# Substitutions in a minibinder against a RelE/StbE family toxin

The target is a bacterial type II toxin-antitoxin system mRNA interferase toxin of the RelE/StbE family.

Target sequence: MKAYEIQLSTRAKKQLKKLNPQIRDNIIPEIQKLATERFPNQFKHLTKHITADYRLRIGDYRVLYDVYDEDKVVLILVVGHRRDVYR

Starting binder: DEERLIEILRGAREDPASFASRLPEQAEALAEIIDQMAEKVRSGGVDTEAQRKALFRRFSEAIDAFSDEAGKIPGGRPAVKILKNAAWDLQ

Predicted complex (target, then binder):
């Protein structure tokens, strides 16, 4: 009850598979932490965007995600380099 | 593949509540079909602009038709978001 379920969209799964393995190993644990801390220090609420409500910064990379409190779900929608994810 | 998706979308528009009840289990599979169709249209030898616009309109209408019903069931809201993201690439 205390942890949210982490779900990845098909798009986010493909993006993670394409990442350099060392970068992916840095990103996956930070995604997993969202299950117990949906809004860590490196998060940001995004305004006027279509893809996602929130983003998590991990170095030069970003994770775009939504939080569904009623469903207890964190949905990972986009994972990528900062120059690619806001488009 | 296109014909299958069109039939699924027609069913979703004809009976949104029935479709929405199964959506949490089906959303990723449907999103994958939409993603494959979007890639095929972008790389194909057809008039991709007109086809993309027509497909986006059909997906938007279908998604709108069942979004309210999906919001009433557990897992429905994230499922709708998954489909909206997949359809966005057709715009």
């Amino acid at each position: 009850m205390k942890a949210y379920e982490i779900q990845l969209s098909t798009r986010a799964k493909k993006q993670l598979k394409k990442l350099n393995p060392q970068i992916r190993d840095n990103i996956i644990p930070e995604i997993q932490k969202l299950a117990t801390e949906r809004f860590p220090n490196q998060f940001k609420h995004l305004t006027k965007h279509i893809t996602a409500d929130y983003r998590l910064r991990i170095g030069d990379y970003r994770v775009l995600y939504d939080v569904y409190d009623e469903d207890k779900v964190v949905l990972i929608l986009v994972v990528g380099h900062r120059r690619d994810v806001y488009r | 593949d296109e014909e299958r998706l069109i039939e699924i979308l027609r069913g979703a528009r004809e009976d949104p509540a029935s479709f929405a009840s199964r959506l949490p289990e089906q959303a990723e599979a449907l999103a994958e079909i939409i993603d494959q169709m979007a890639e095929k249209v972008r790389s194909g030898g057809v008039d991709t602009e007109a086809q993309r616009k027509a497909l986006f309109r059909r997906f938007s209408e279908a998604i709108d038709a069942f979004s309210d019903e999906a919001g009433k069931i557990p897992g429905g809201r994230p499922a709708v978001k998954i489909l909206k993201n997949a359809a966005w690439d057709l715009q």

All structures here are computer models, and the effects on binding are predicted from their interfaces rather than measured.

## Step 1: Pro78 to Phe and Lys81 to Leu

These binder substitutions are predicted to be harmful, so the starting design remains the running best. In helix 4, Pro78 rests against target Tyr68 and Asp71. Lys81 forms a salt bridge with target Asp66, hydrogen-bonds to the backbone of Ile50 and Thr51, and lies against Leu75 and Leu77. Leucine cannot make those polar bonds, a possible reason why the variant has no reliable placement.

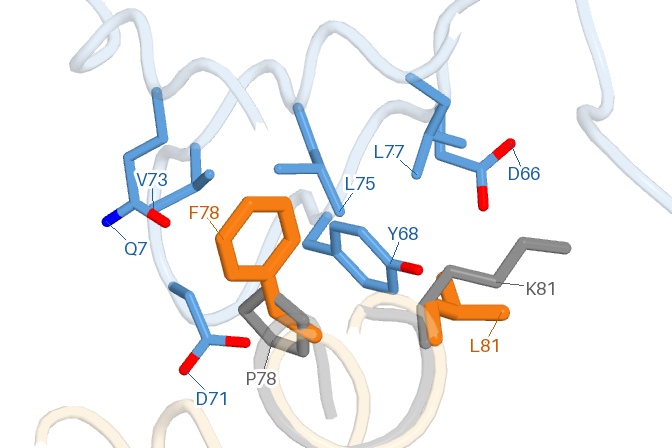
Lys81 to Leu and Pro78 to Phe, overlaid on the earlier pose near target Asp66, Tyr68 and Leu75, with old side chains gray, new ones orange and target residues blue. Dashes in these pictures mark polar contacts in a single prediction; the description keeps to bonds found in a majority of the models.

## Step 2: Glu28 to Met, Asp35 to Glu and Pro74 to Leu

This combination is expected to reduce affinity. Binder Glu28 and Asp35, in helix 2, pair with target Lys13 and Lys14, while loop residue Pro74 only grazes Asp71. Methionine removes one of those charges, but the new binding mode is too uncertain to show which substitution matters.

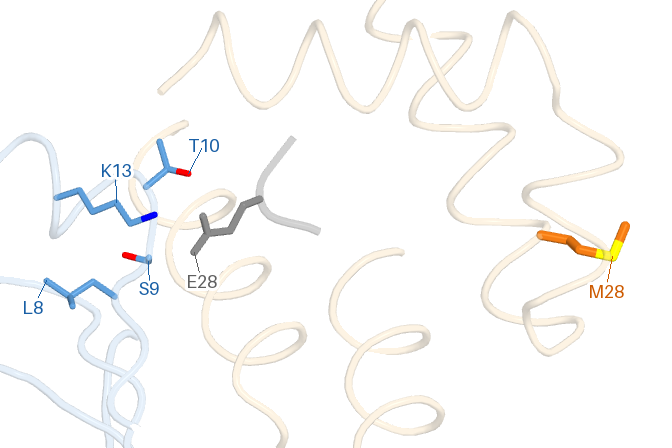
Glu28 to Met, overlaid on the earlier pose near target Thr10 and Lys13.

## Step 3: Asp35 to Arg, Gly75 to Lys and Lys81 to Asp

The changes are predicted to be harmful. The model cannot place this variant with confidence, perhaps because the reversed charges would repel their former target partners, Lys14 and Asp66. Lysine also replaces the loop glycine whose backbone hydrogen-bonds to target Asp71.

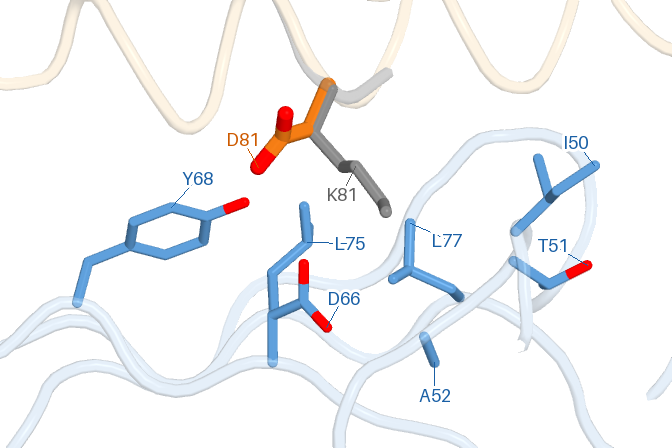
Lys81 to Asp, overlaid on the earlier pose near target Thr51, Asp66 and Leu75.

## Step 4: Gln51 to Glu and Pro78 to Phe

The pair is expected to reduce affinity. Binder Gln51, in helix 3, has no lasting contact with the target, so suspicion falls on the bulky phenylalanine beside target Tyr68. Without a dependable model of the complex, that remains an inference.

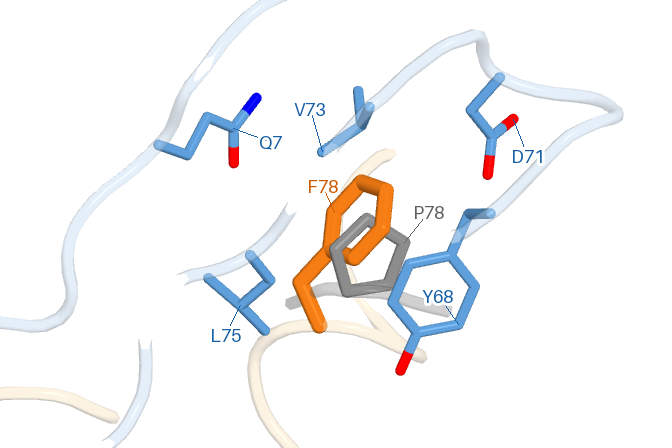
Pro78 to Phe near target Tyr68, Asp71 and Leu75.

## Step 5: Asp35 to Glu, Arg77 to Glu and Lys81 to Gly

Together these are predicted to be harmful. Binder Arg77 lies against target Tyr68 and pairs with Glu70. Glutamate would bring like charges together there, while glycine removes the Lys81 side chain altogether. Position 35 stays acidic. No trustworthy binding mode emerges.

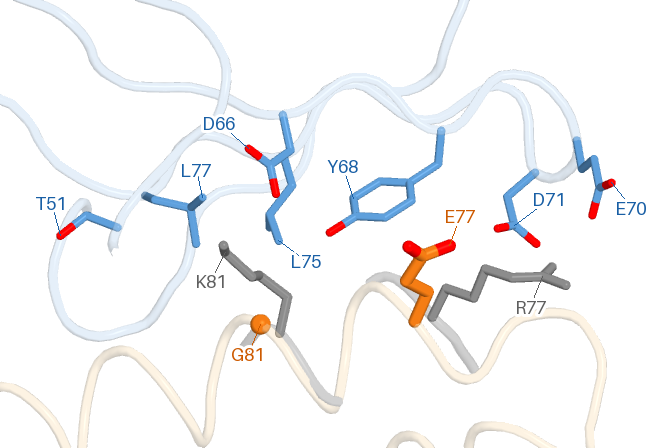
Lys81 to Gly and Arg77 to Glu, overlaid on the earlier pose near target Asp66, Tyr68 and Glu70.

## Step 6: Ile73 to Leu, Lys81 to Glu and Asn85 to Asp

Reduced affinity is expected. Binder Ile73 only brushes target Asp71, and Asn85 rests on target Leu77. The new acids would sit near target Asp66 and a nonpolar surface, which may explain why the docking becomes uncertain.

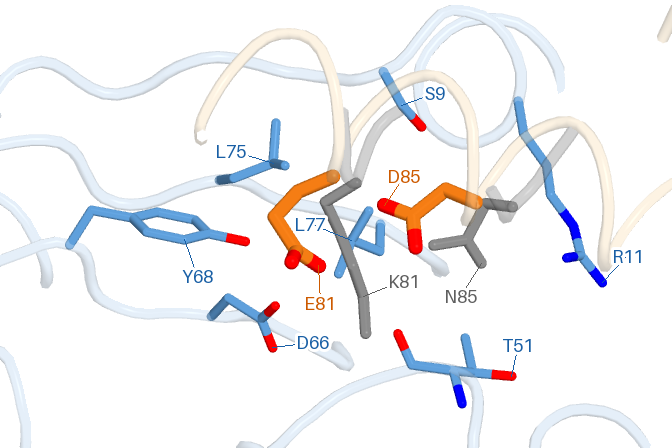
Lys81 to Glu and Asn85 to Asp, overlaid on the earlier pose near target Asp66, Leu75 and Leu77.

## Step 7: Arg77 to Tyr, Lys81 to Glu and Asn85 to Asp

This set is predicted to be harmful, and the starting design stays the running best. The same acids return, and tyrosine gives up the positive charge that pairs with target Glu70. Helix 4 is left unable to make either salt bridge, and its placement is again unresolved.

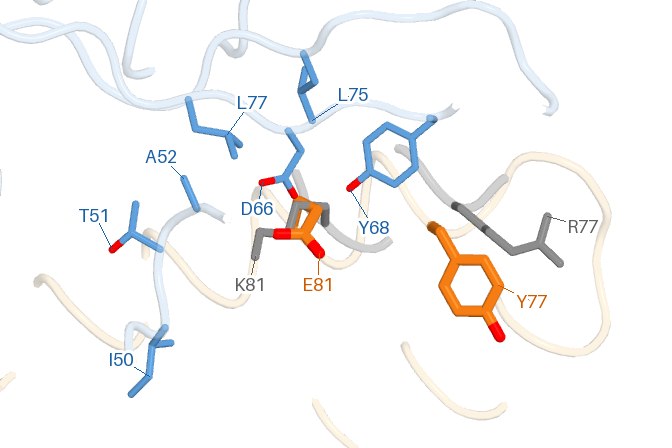
Lys81 to Glu and Arg77 to Tyr, overlaid on the earlier pose near target Asp66 and Tyr68.

## Step 8: Glu49 to Pro and Arg77 to Lys

The pair is predicted to be helpful, and both substitutions enter the running best. Lys77 preserves arginine's contacts with target Tyr68 and Glu70, while position 49, in helix 3, stays off the interface.

Elsewhere, the salt bridges from binder Glu28, Glu32 and Asp35 disappear, and helix 1 takes over from helix 2. Binder Glu7 pairs with target Lys14, and Asp15 touches Ser9 and hydrogen-bonds to the Thr10 backbone. The local contacts do not explain this shift.

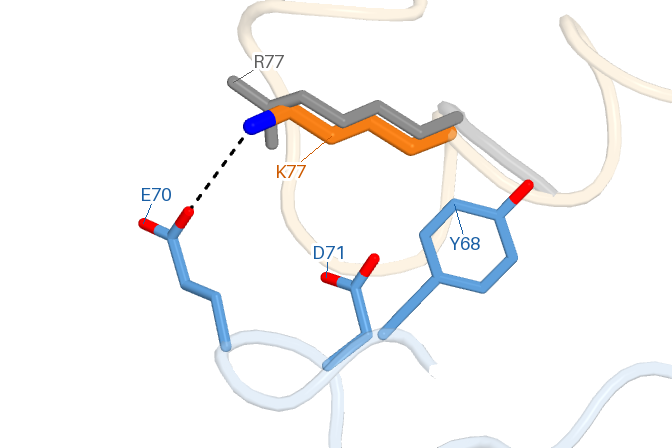
Arg77 to Lys near target Tyr68, Glu70 and Asp71.

## Step 9: Gly11 to Asp, Pro16 to Val and Phe59 to Leu

These substitutions are expected to enhance affinity greatly, and all are carried forward. Where glycine hardly reaches target Thr10, Asp11 lies against Thr10 and Lys14 and forms a salt bridge with the lysine. Binder Glu14 also meets Thr10, although Glu7 loses its bridge and Asp15 leaves Ser9.

An acid suits this basic target helix. However, positions 16 and 59, which make no steady target contact, could contribute through the binder's fold.

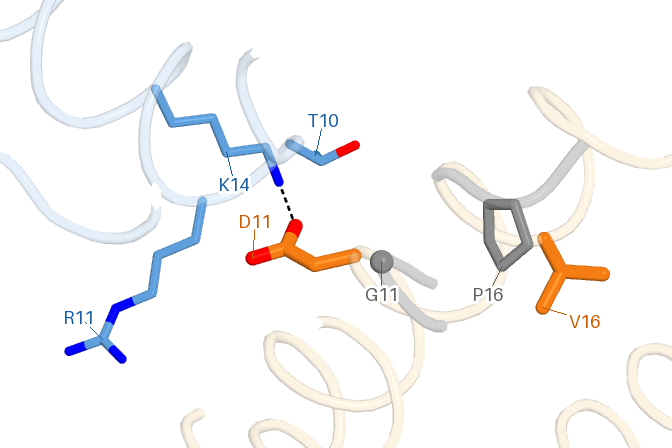
Gly11 to Asp and Pro16 to Val, with target Thr10, Arg11 and Lys14.

## Step 10: Glu7 to Gln and Asp15 to Tyr

The pair is predicted to be very harmful. Binder Glu7 only skims target Lys14 and Lys18, but Asp15 nestles against Thr10 and hydrogen-bonds to its backbone and side chain. A large aromatic ring probably cannot reproduce that fit, and the model finds no convincing arrangement.

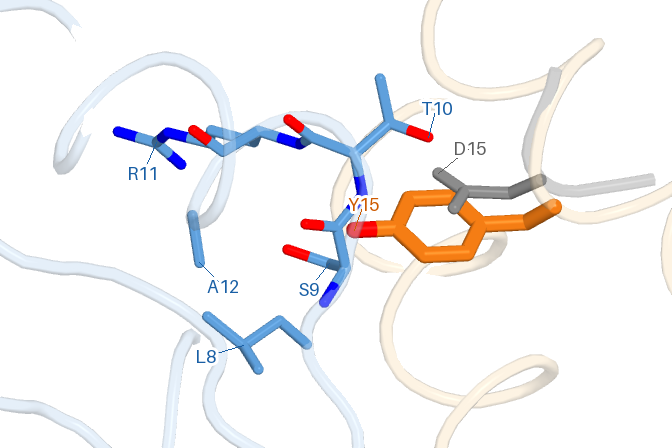
Asp15 to Tyr, overlaid on the earlier pose near target Ser9, Thr10 and Arg11.

## Step 11: Asp11 to Thr, Glu14 to Gln and Lys81 to His

Affinity is expected to fall sharply. Helix 1 loses acids that touch target Thr10, including the partner of Lys14. Histidine, shorter than lysine and mostly neutral, may also fail to reach the backbone of target Ile50 and Thr51. The modelled complex is too uncertain to separate these effects.

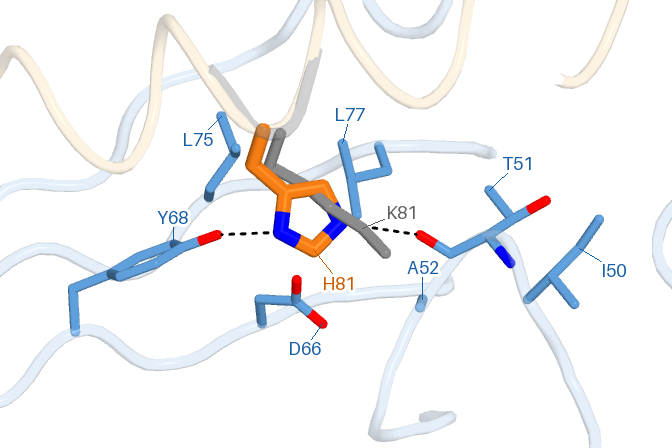
Lys81 to His near target Ile50, Thr51 and Asp66.

## Step 12: Glu7 to Asn and Lys77 to Glu

These changes are predicted to be harmful. Glu77 still rests on target Tyr68, but it loses the bridge to Glu70 and sits close to Asp71, a likely source of repulsion. Asn7 has no steady contact, and a new bridge from binder Glu14 to target Lys14 does not compensate.

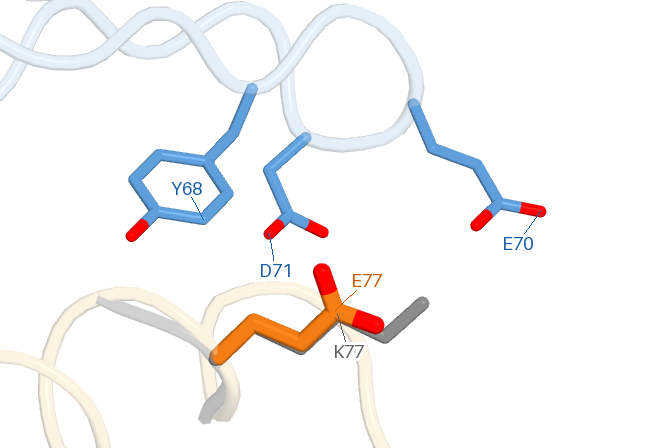
Lys77 to Glu near target Tyr68, Glu70 and Asp71.

## Step 13: Gly75 to Ile, Ile82 to Gln and Asp89 to Glu

A large reduction in affinity is expected. In the running best, Gly75 bonds to target Asp71, Ile82 fits against Ser9 and Leu75, and Asp89 pairs with Arg11. Branching in the loop, polarity against leucine or a longer acid could each upset the fit, and no reliable binding mode remains.

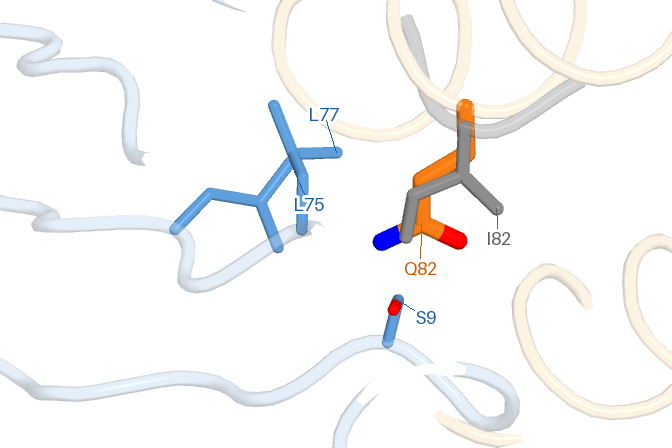
Ile82 to Gln near target Ser9, Leu75 and Leu77.

## Step 14: Glu14 to Leu, Lys77 to Arg and Pro78 to Trp

The combination is predicted to be harmful. The contacts do not explain why. Leu14 still touches target Thr10, Arg77 keeps Tyr68 and Glu70, and Trp78 adds Gln7 and Leu75 to proline's current partners, Tyr68 and Val73. Binder Glu7 even gains bridges to target Lys14 and Lys18.

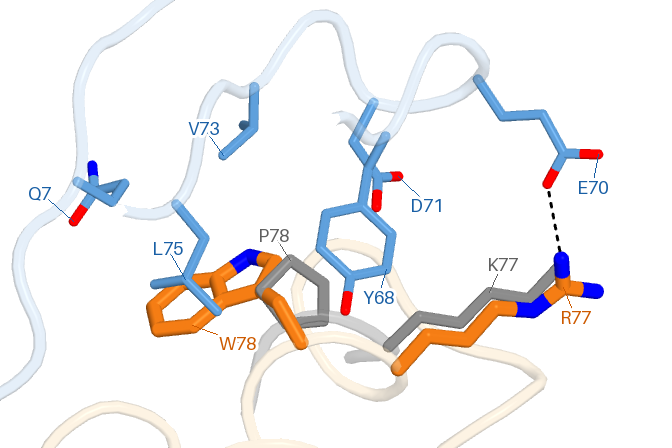
Pro78 to Trp and Lys77 to Arg near target Gln7, Tyr68, Glu70 and Val73.

## Step 15: Glu14 to Asn and Pro78 to Leu

This pair is expected to reduce affinity greatly. Asparagine shortens and neutralizes a side chain touching target Thr10, while leucine replaces the compact ring against Tyr68 and Val73. The docking becomes unreliable. Proline may help shape the start of helix 4, though its role is not isolated.

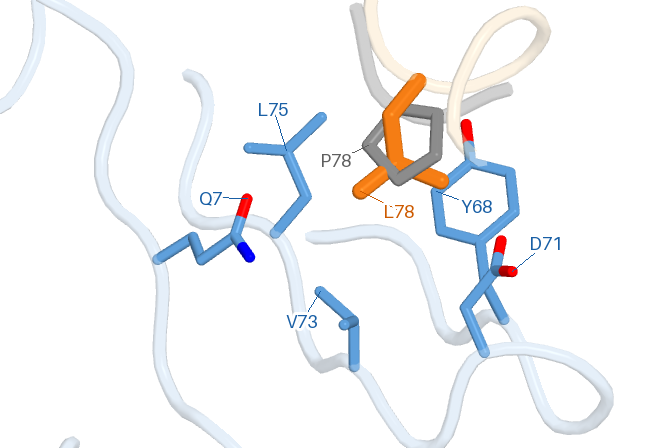
Pro78 to Leu near target Tyr68, Val73 and Leu75.

## Step 16: Asp11 to Arg, Pro78 to Arg and Lys81 to Glu

The set is predicted to be severely harmful. Arg11 on the binder would face target Lys14, Arg78 would bring charge to the Tyr68 and Val73 surface, and Glu81 would lie near Asp66. Any of these mismatches could account for the lack of a credible complex.

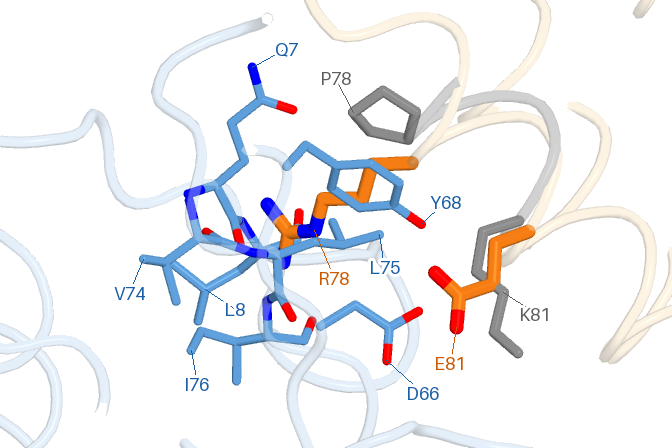
Lys81 to Glu and Pro78 to Arg, overlaid on the earlier pose near target Asp66, Tyr68 and Leu75.

## Step 17: Ile73 to Leu, Ile82 to Val and Asp89 to Asn

These substitutions are expected to reduce affinity. Position 73 still just grazes target Asp71, Val82 keeps Ser9 and Leu75, and binder Pro78 gains contact with Leu75. The clearest loss is the salt bridge to target Arg11, which neutral Asn89 hardly touches, though valine's smaller size may also matter.

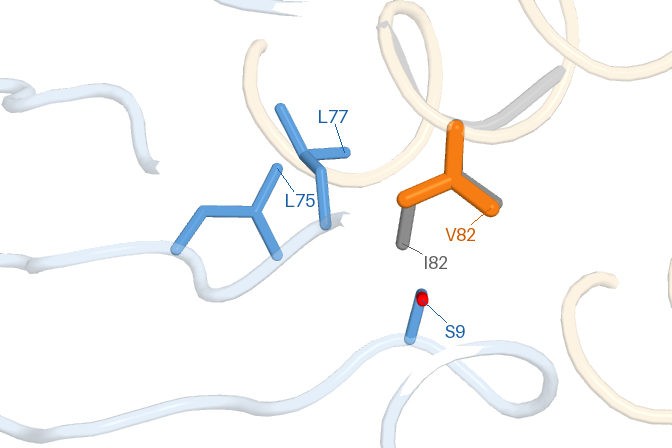
Ile82 to Val near target Ser9, Leu75 and Leu77.

## Step 18: Ala65 to Val, Ala79 to Ile and Trp88 to His

The changes are predicted to be helpful, and all join the running best. His88 rests on target Ile50 as tryptophan does, and binder Pro78 now reaches target Leu75. Positions 65 and 79 stay clear of the target, so their larger side chains may act through the binder's own packing. The gain cannot be assigned to one substitution.

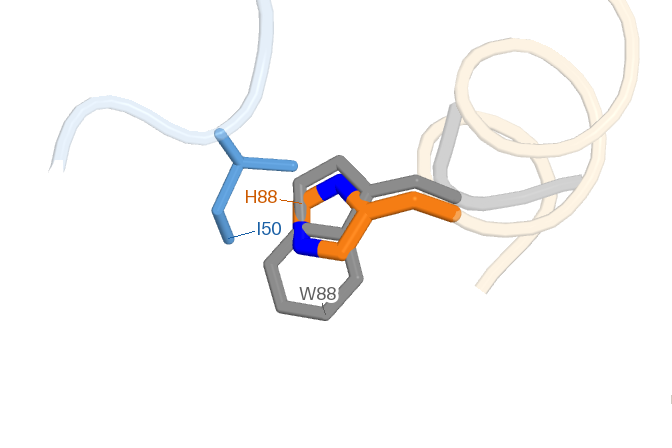
Trp88 to His beside target Ile50.

## Step 19: Asp11 to Glu, Pro74 to Arg and Lys81 to Met

This combination is expected to reduce affinity greatly and is not kept. Glu11 retains its contacts and adds a bridge to target Arg11, while position 74 still only brushes Asp71. Met81 keeps target Leu77 but loses Leu75, the Asp66 salt bridge and the Ile50 backbone hydrogen bond. The missing amino group is the likeliest cause.

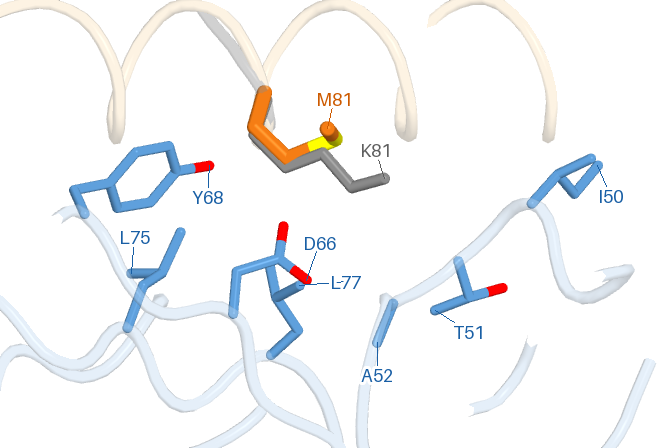
Lys81 to Met near target Ile50, Asp66, Leu75 and Leu77.

## What the predictions favor

The best design overall comes from step 18 and includes the substitutions of steps 8 and 9. Its interface is modelled with confidence, and it is predicted to bind far better than the starting design.

Final binder: DEERLIEILRDAREDVASFASRLPEQAEALAEIIDQMAEKVRSGGVDTPAQRKALFRRLSEAIDVFSDEAGKIPGGKPIVKILKNAAHDLQ

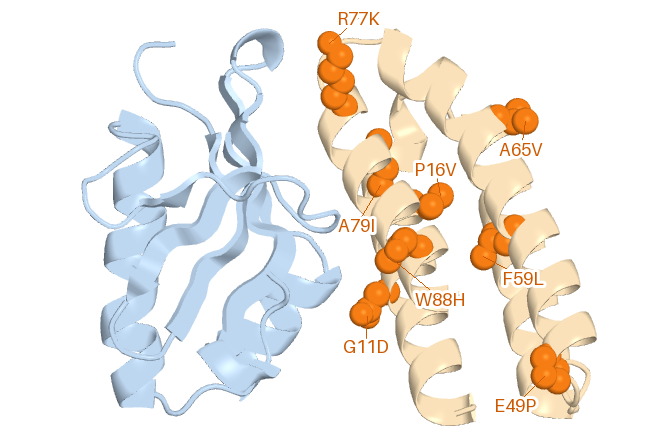
The final complex, with the target pale blue, the binder pale orange and side chains that differ from the start as orange spheres.

On binder helix 1, the predictions favor acids: Asp11 for target Lys14, Asp15 to hydrogen-bond with Thr10, and Glu14 resting beside it. In the loop, Gly75 offers its backbone to target Asp71.

On helix 4, they favor a positive charge at position 77 for target Glu70, compact Pro78 against Tyr68 and Leu75, and nonpolar Ile82 against Ser9 and Leu75. Binder Asn85 bonds to the target Thr51 backbone, His88 covers Ile50, and acidic Asp89 meets Arg11. Lys81 appears central, laying its hydrocarbon stem on target Leu75 and Leu77 while its amino group reaches Asp66 and the Ile50 backbone.

Because the substitutions come in groups, each preference is an inference. The predictions argue against replacing Lys81, placing an acid at position 77, enlarging Gly75 or Pro78, and removing the negative charge at position 11, 15 or 89.